Single substitutions in a nanobody designed against a FaeA/PapI family regulator

The target is a FaeA/PapI family transcriptional regulator from Escherichia, or possibly one domain of it. The site addressed by the nanobody combines the N-terminal helix, the end of a later helix with the loop that follows it, and the C-terminal tail. All structures and outcomes described here are computational predictions, and none comes from an assay.

Target sequence: MKKNHSLIVRFLIAKKNIGVDNVSTREIADSIELTIYQARQQLEYLCQYGVVERISTERGRPTMWRIPC

Starting nanobody sequence: QVQLQESGGGLVQAGGSLRLSCAASGRTASIARLGWFRQAPGKEREFVATVFTIVDIDVYADFVKGRFTLSRDNAKNMVYLQMNSLKPEDTAVYYCGAYAIVKNNSHRKPTDYWGQGTQVTVSS

The two are predicted to dock like this:
């Protein structure tokens, strides 16, 4: 549980460092070998505590996540 | 409400060390990140280092290059910045900053909190 939270945050920080702020649930899941469902559960938890934020996107686009500025 | 109080600033010669402290009080459980920023005269406030408290991950600005180290005492709600190999360009006011989710009447609002700052002066 906490290991996956750390992996997600480290992944998002690494993406931010190369100029990519917004990352989809699918890309996050793939990067740390989780199902989409598992990744979404982890991201919802991190979002609840302010560690990441959900980005509202245009209709038909995947949910994106970022480290809050 | 979160309140932050810095201490440990002062005058030091180049190559010297200082340890800054930040005491957090109030609704400290709402803090998602706690860390350090600095502002030199005539410049914008810039990021130095932070800890993501929930996941216990430290992040440092590139200019730190291993010279500064975060540590913490969670029981006392303290974060520390050990600054070694100080350079004149490190001269600035150092601020403790917290990013927190504040709940008021079931409304959750991300809010930044700042201390009053502590002066660090590095002479050549």
């Amino acid at each position: 549980m906490k290991k996956n939270h750390s992996l997600i945050v480290r992944f998002l920080i690494a993406k931010k460092n190369i100029g990519v702020d917004n990352v989809s649930t699918r890309e996050i899941a793939d990067s740390i070998e989780l199902t989409i469902y598992q990744a979404r559960q982890q991201l919802e938890y991190l979002c609840q505590y302010g560690v990441v934020e959900r980005i509202s996107t245009e209709r038909g686009r995947p949910t994106m996540w970022r480290i809050p500025c | 409400q979160v309140q932050l109080q810095e201490s440990g600033g002062g005058l030091v010669q180049a190559g010297g060390s200082l340890r800054l402290s930040c005491a957090a009080s109030g609704r400290t459980a709402s803090i998602a990140r706690l860390g350090w920023f600095r502002q030199a005269p005539g410049k914008e406030r810039e990021f130095v280092a932070t800890v993501f408290t929930i996941v216990d991950i430290d992040v440092y600005a590139d200019f730190v290059k291993g010279r500064f180290t975060l540590s913490r005492d969670n029981a006392k709600n303290m974060v520390y910045l050990q600054m070694n190999s100080l350079k004149p360009e490190d001269t600035a006011v150092y601020y403790c900053g917290a990013y927190a989710i504040v709940k008021n009447n079931s409304h959750r609002k991300p809010t930044d909190y700042w201390g009053q700052g502590t002066q660090v002066t590095v002479s050549s």

Residues are numbered sequentially along each chain, without an antibody numbering scheme. In the starting model, CDR2 of the binder supplies a hydrophobic cluster: Phe52 lies against target Val9, Ile13 and Ile67, Ile54 against target Tyr49 and Val51, Val55 against target His5 and Val9, and Ile57 against target Ser6, Val9 and Arg10. Binder Ala32 and Ile101 cover target Gly50. At the target's tail, binder Arg33 hydrogen-bonds to the backbone of Pro68 and Cys69, while binder Tyr99 rests on Pro68. Binder Arg108 touches target Gln48 and hydrogen-bonds to its backbone. Each mutant is built on, and compared with, the best design so far, called the reference.

The L34M mutant is less likely to bind, by the model, than the starting design. Neither leucine nor methionine at this CDR1 position makes a lasting contact with the target, so the contacts do not explain the result. Leu34 is kept.

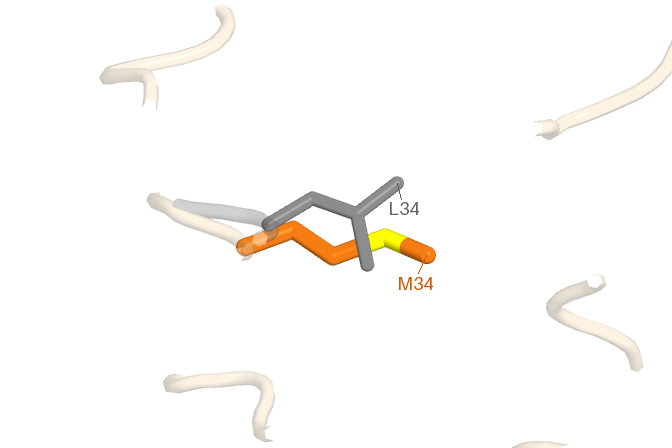
L34M is shown with the old side chain in gray and the new one in orange; target residues, blue in the close-ups, are here too distant to be drawn. Here and below, any dashes link polar atoms that lie close in one sampled model; the text goes by what most predictions agree on, which may be fewer bonds.

The D58T substitution, in CDR2, is expected to enhance affinity. Neither aspartate nor threonine engages the target consistently. Removing a negative charge or adding a β-branched residue beside binder Ile57 may help the loop indirectly, but the contacts offer no explanation. This mutant becomes the reference, and Thr58 is carried forward.

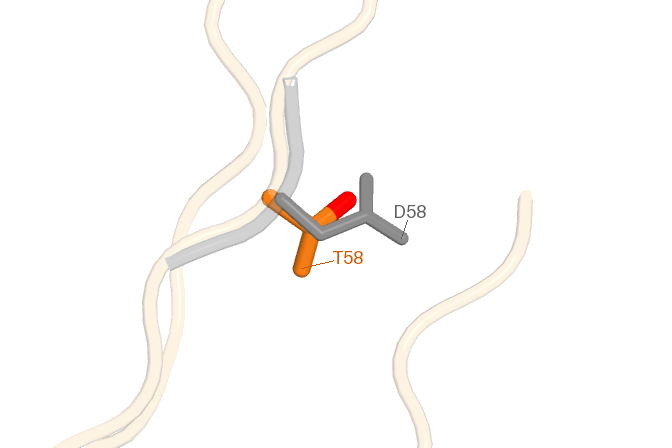
D58T is shown, with no target residue near enough to be drawn.

The P110Y mutant underperforms the reference by a wide margin in silico. Pro110, in CDR3, has no regular partner on the target, whereas the tyrosine reaches target Gly50. CDR2 rearranges as well: target Val51 meets binder Phe52 and Val55 in place of Ile54, Val55 leaves target Val9, and Ile57 trades target Arg10 for His5. Proline may hold CDR3 in a useful shape, or the added ring may disturb how the binder sits.

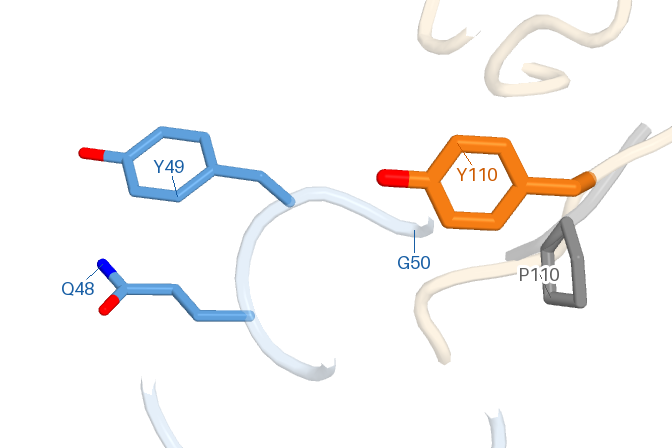
P110Y is shown with target Gln48, Tyr49 and Gly50.

The I57L substitution is expected to reduce affinity. In CDR2, isoleucine spans Ser6, Val9 and Arg10 of the target's N-terminal helix, and leucine keeps only Val9 and Arg10. Binder Val55 also loses target Val9, although Ile54 gains target Tyr45. Since the two side chains are isomers, the position of the branch probably matters for following this helix.

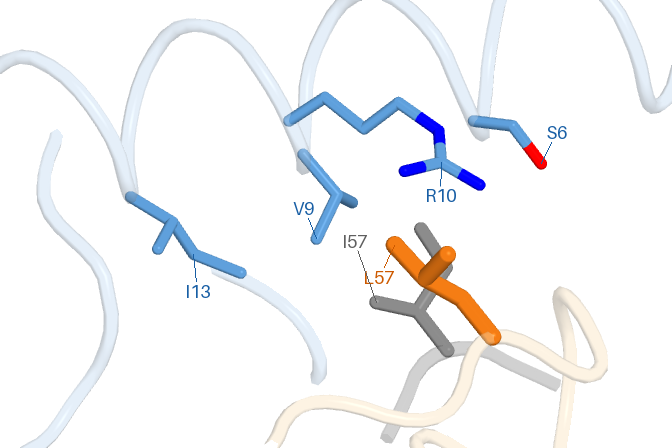
I57L is shown with target Ser6, Val9, Arg10 and Ile13.

With I101F, the nanobody is far less likely to bind, by the model. Ile101 of CDR3 sits against target Gly50, while the mutant cannot be placed on the target with any confidence. Glycine lets a partner come close to the backbone, and a phenyl ring may be too bulky for that approach, but there are no reliable new contacts to confirm this.

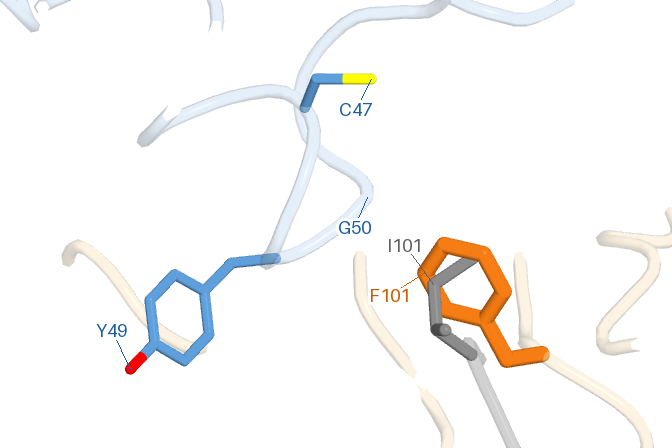
I101F is shown with target Cys47, Tyr49 and Gly50.

The V55I substitution is expected to reduce affinity sharply. Valine at this CDR2 position meets target His5 and Val9, whereas isoleucine lies against Tyr49 and Val51 in a shifted binding orientation. Binder Ile57 gives up target Val9 and Arg10 while gaining His5, and Ile54 loses target Val51. One extra methylene group appears to be more than the space beside the N-terminal helix accepts.

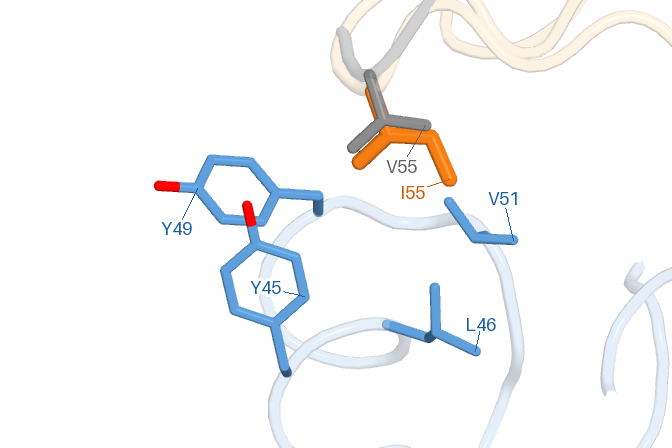
V55I is shown with target Tyr45, Leu46, Tyr49 and Val51, with the old binder superimposed on the new pose.

The A32T mutant strongly underperforms in silico. Alanine, in CDR1, sets its methyl group against target Gly50. Threonine instead contacts target Tyr49 and forms a hydrogen bond to its backbone. The close fit of a small residue over the glycine seems to be worth more than the added polar interaction.

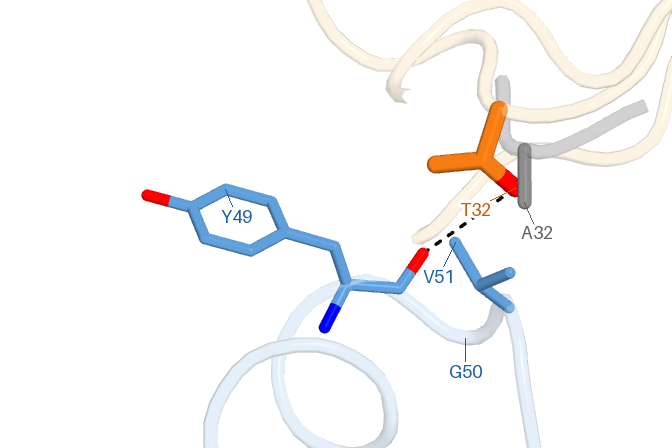
A32T is shown with target Tyr49, Gly50 and Val51.

The Y99F mutant is much less likely to bind, by the model. Tyr99 of CDR3 lies against target Pro68, but phenylalanine holds no persistent contact with the target. Binder Arg33 also loses its hydrogen bond to target Cys69, and Phe52 parts from target Ile13. Only the hydroxyl has been removed, which suggests that it helps position the ring and its neighbors, even though it shows no hydrogen bond to the target in the reference.

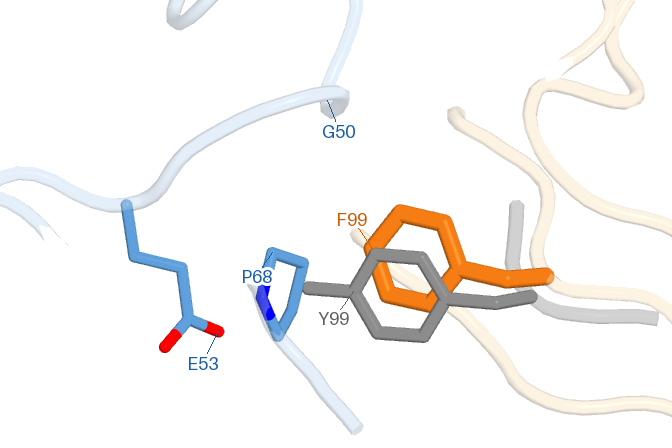
Y99F is shown with target Gly50, Glu53 and Pro68.

The R33Y substitution, in CDR1, is expected to reduce affinity greatly. Arginine donates hydrogen bonds to the backbone of target Pro68 and Cys69, while tyrosine merely leans against these residues. The binder shifts, separating Phe52 from target Ile13, Ile54 from target Val51, and Val55 from target Val9. A new hydrogen bond between binder Tyr99 and target Glu53 does not compensate. The guanidinium group, well suited to backbone oxygens, probably anchors the binder to the tail.

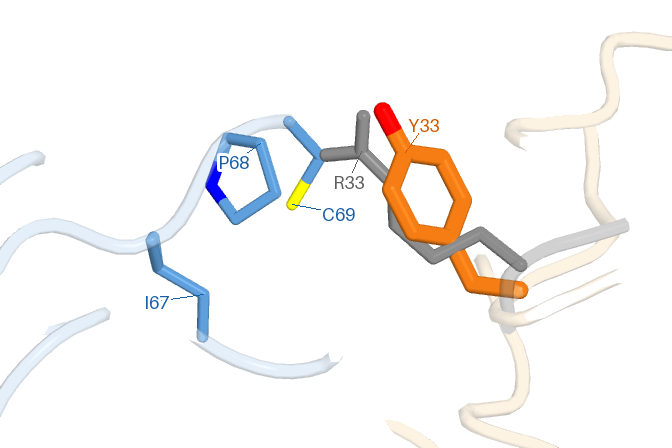
R33Y is shown with target Ile67, Pro68 and Cys69.

The I54V mutant underperforms the reference heavily in silico. Isoleucine at this CDR2 position bridges target Tyr49 and Val51, and the shorter valine reaches only Tyr49. Binder Phe52 picks up Val51, but Val55 and Ile57 lose target Val9 and Arg10, respectively. Position 54 appears to need enough length to fill this hydrophobic patch while the rest of the loop stays on the N-terminal helix.

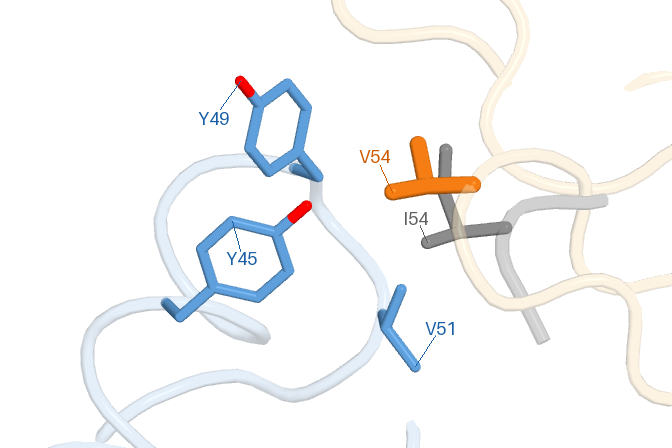
I54V is shown with target Tyr45, Tyr49 and Val51.

With F52L, the nanobody is less likely to bind, by the model. The phenyl ring in CDR2 joins target Val9 and Ile13 of the helix to Ile67 of the tail, whereas leucine touches only Val51. Binder Arg33 exchanges its backbone hydrogen bonds at target Pro68 and Cys69 for bonding at Gly50, which binder Ala32 no longer covers. Leucine is hydrophobic but probably lacks the breadth to span helix and tail.

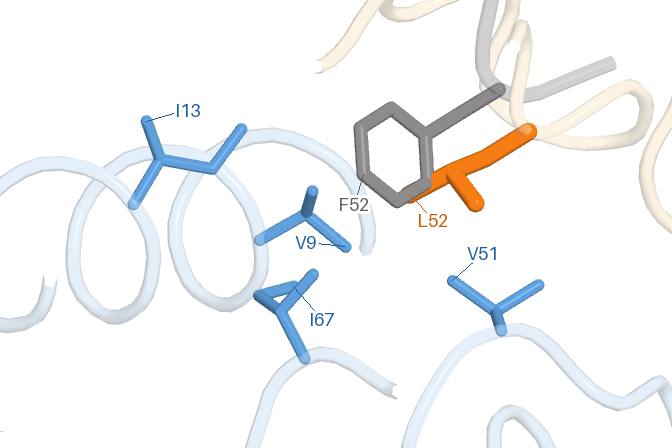
F52L is shown with target Val9, Ile13, Val51 and Ile67.

The Y99I substitution is expected to reduce affinity by a large margin. The tyrosine's contact with target Pro68 disappears, and isoleucine only grazes Gly50. Binder Ile101 and Pro110 gain target Tyr49 and Gly50, respectively, as Ala32 leaves Gly50. As with Y99F, binder Arg33 loses its bond to target Cys69 and Phe52 loses target Ile13. Neither an aromatic ring alone nor aliphatic bulk seems able to replace tyrosine.

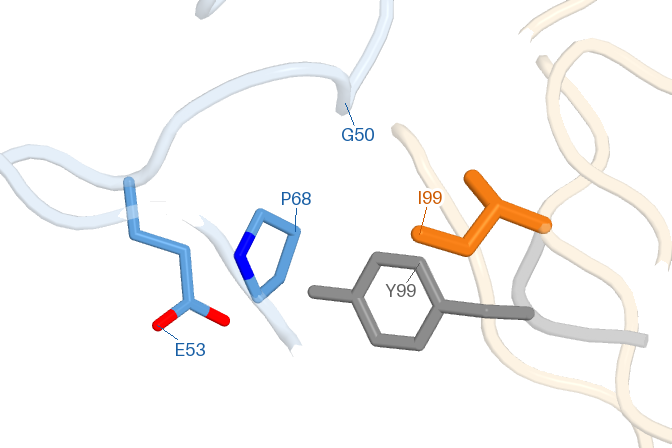
Y99I is shown with target Gly50, Glu53 and Pro68.

The V55T mutant is far less likely to bind, by the model. Threonine keeps valine's contact with target His5 but meets Ser6 in place of Val9, and binder Val59 loses a contact that it makes with target Ile13 in the reference. Threonine is close to valine in shape, so the likely cost is a hydroxyl where a methyl suited the nonpolar Val9. Together with V55I, this suggests that both size and polarity are constrained.

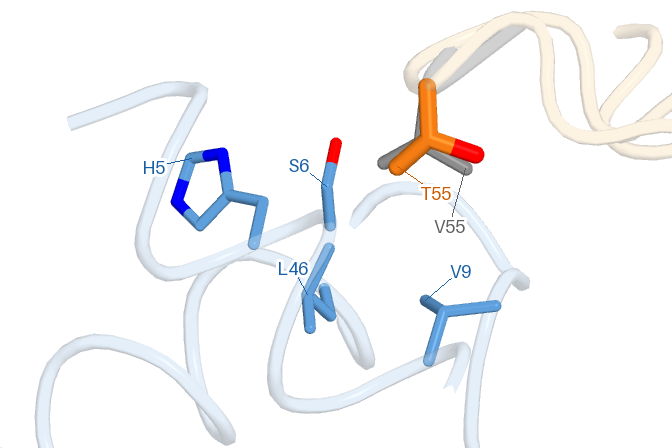
V55T is shown with target His5, Ser6, Val9 and Leu46.

The F52V mutant severely underperforms in silico. Like leucine, valine abandons target Val9, Ile13 and Ile67 for Val51. The hold on the tail also changes, as binder Arg33 loses its bond to target Cys69 and Tyr99 leaves target Pro68. The penalty exceeds that of F52L, consistent with a space that is filled less well as the side chain shrinks.

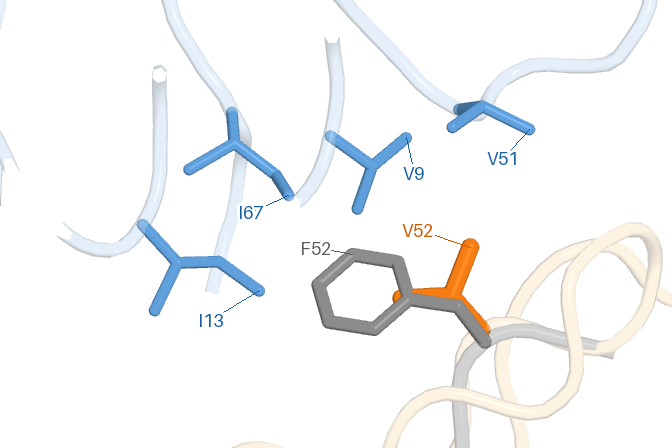
F52V is shown with target Val9, Ile13, Val51 and Ile67.

The I54L substitution is expected to enhance affinity. Leucine retains the isoleucine's contacts with target Tyr49 and Val51 and adds Tyr45, with no contact lost elsewhere. Branching one carbon farther from the backbone plausibly lets it cover more of this aromatic and aliphatic patch, which agrees with the poor result for the shorter valine. The D58T/I54L design becomes the reference.

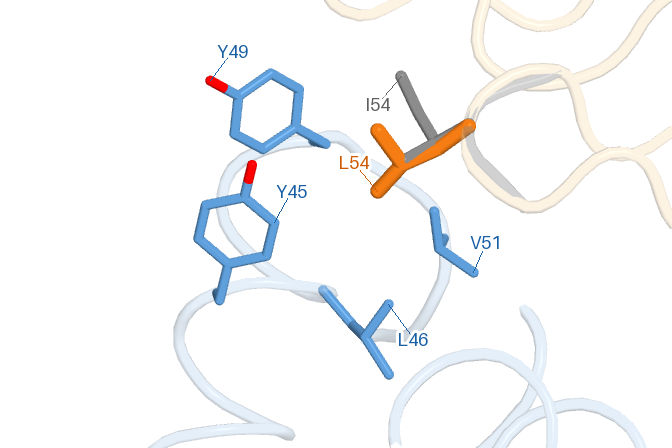
I54L is shown with target Tyr45, Leu46, Tyr49 and Val51.

The I101F substitution, now made on the D58T/I54L reference, leaves the nanobody much less likely to bind, by the model. Where isoleucine touches only target Gly50, phenylalanine spreads over Gln48, Tyr49 and Gly50. Binder Arg108, however, loses both its contact with target Gln48 and its hydrogen bond to that residue's backbone. The ring may crowd out the arginine, and excess bulk would fit the outcome in both backgrounds. Ile101 is kept.

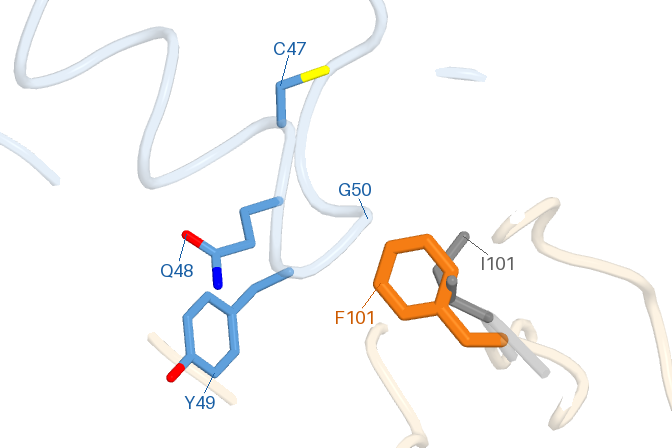
I101F is shown with target Cys47, Gln48, Tyr49 and Gly50.

The best design overall is D58T/I54L. It outperforms the starting nanobody in silico, and its interface is predicted with moderate confidence.

Final nanobody sequence: QVQLQESGGGLVQAGGSLRLSCAASGRTASIARLGWFRQAPGKEREFVATVFTLVDITVYADFVKGRFTLSRDNAKNMVYLQMNSLKPEDTAVYYCGAYAIVKNNSHRKPTDYWGQGTQVTVSS

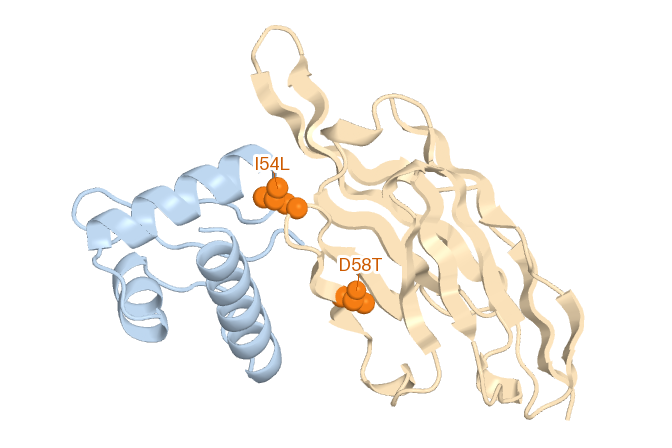
The whole final complex is shown with the target in pale blue, the binder in pale orange and the side chains of D58T/I54L as orange spheres.

Against this target, the predictions favor a closely fitted hydrophobic CDR2 flanked by arginines that bond to the target backbone. In CDR2 they favor a broad aromatic Phe52 between the N-terminal helix and the tail, Leu54 across target Tyr45, Tyr49 and Val51, and a small nonpolar Val55 with a β-branched Ile57 along the helix, where binder Val59 also meets target Ile13. The tail is best held by binder Arg33 and Tyr99, hydroxyl included. Target Gly50 is best covered by binder Ala32 and Ile101, with Arg108 free to reach target Gln48. Away from direct contact, the model prefers threonine to aspartate at binder position 58 and retains Leu34 and Pro110.

The predictions disfavor adding bulk near target Gly50, shrinking binder positions 52 or 54, making position 55 larger or polar, and giving up the backbone hydrogen bonds of either arginine. They favor a new contact when the existing ones survive, and disfavor it when it comes at their expense.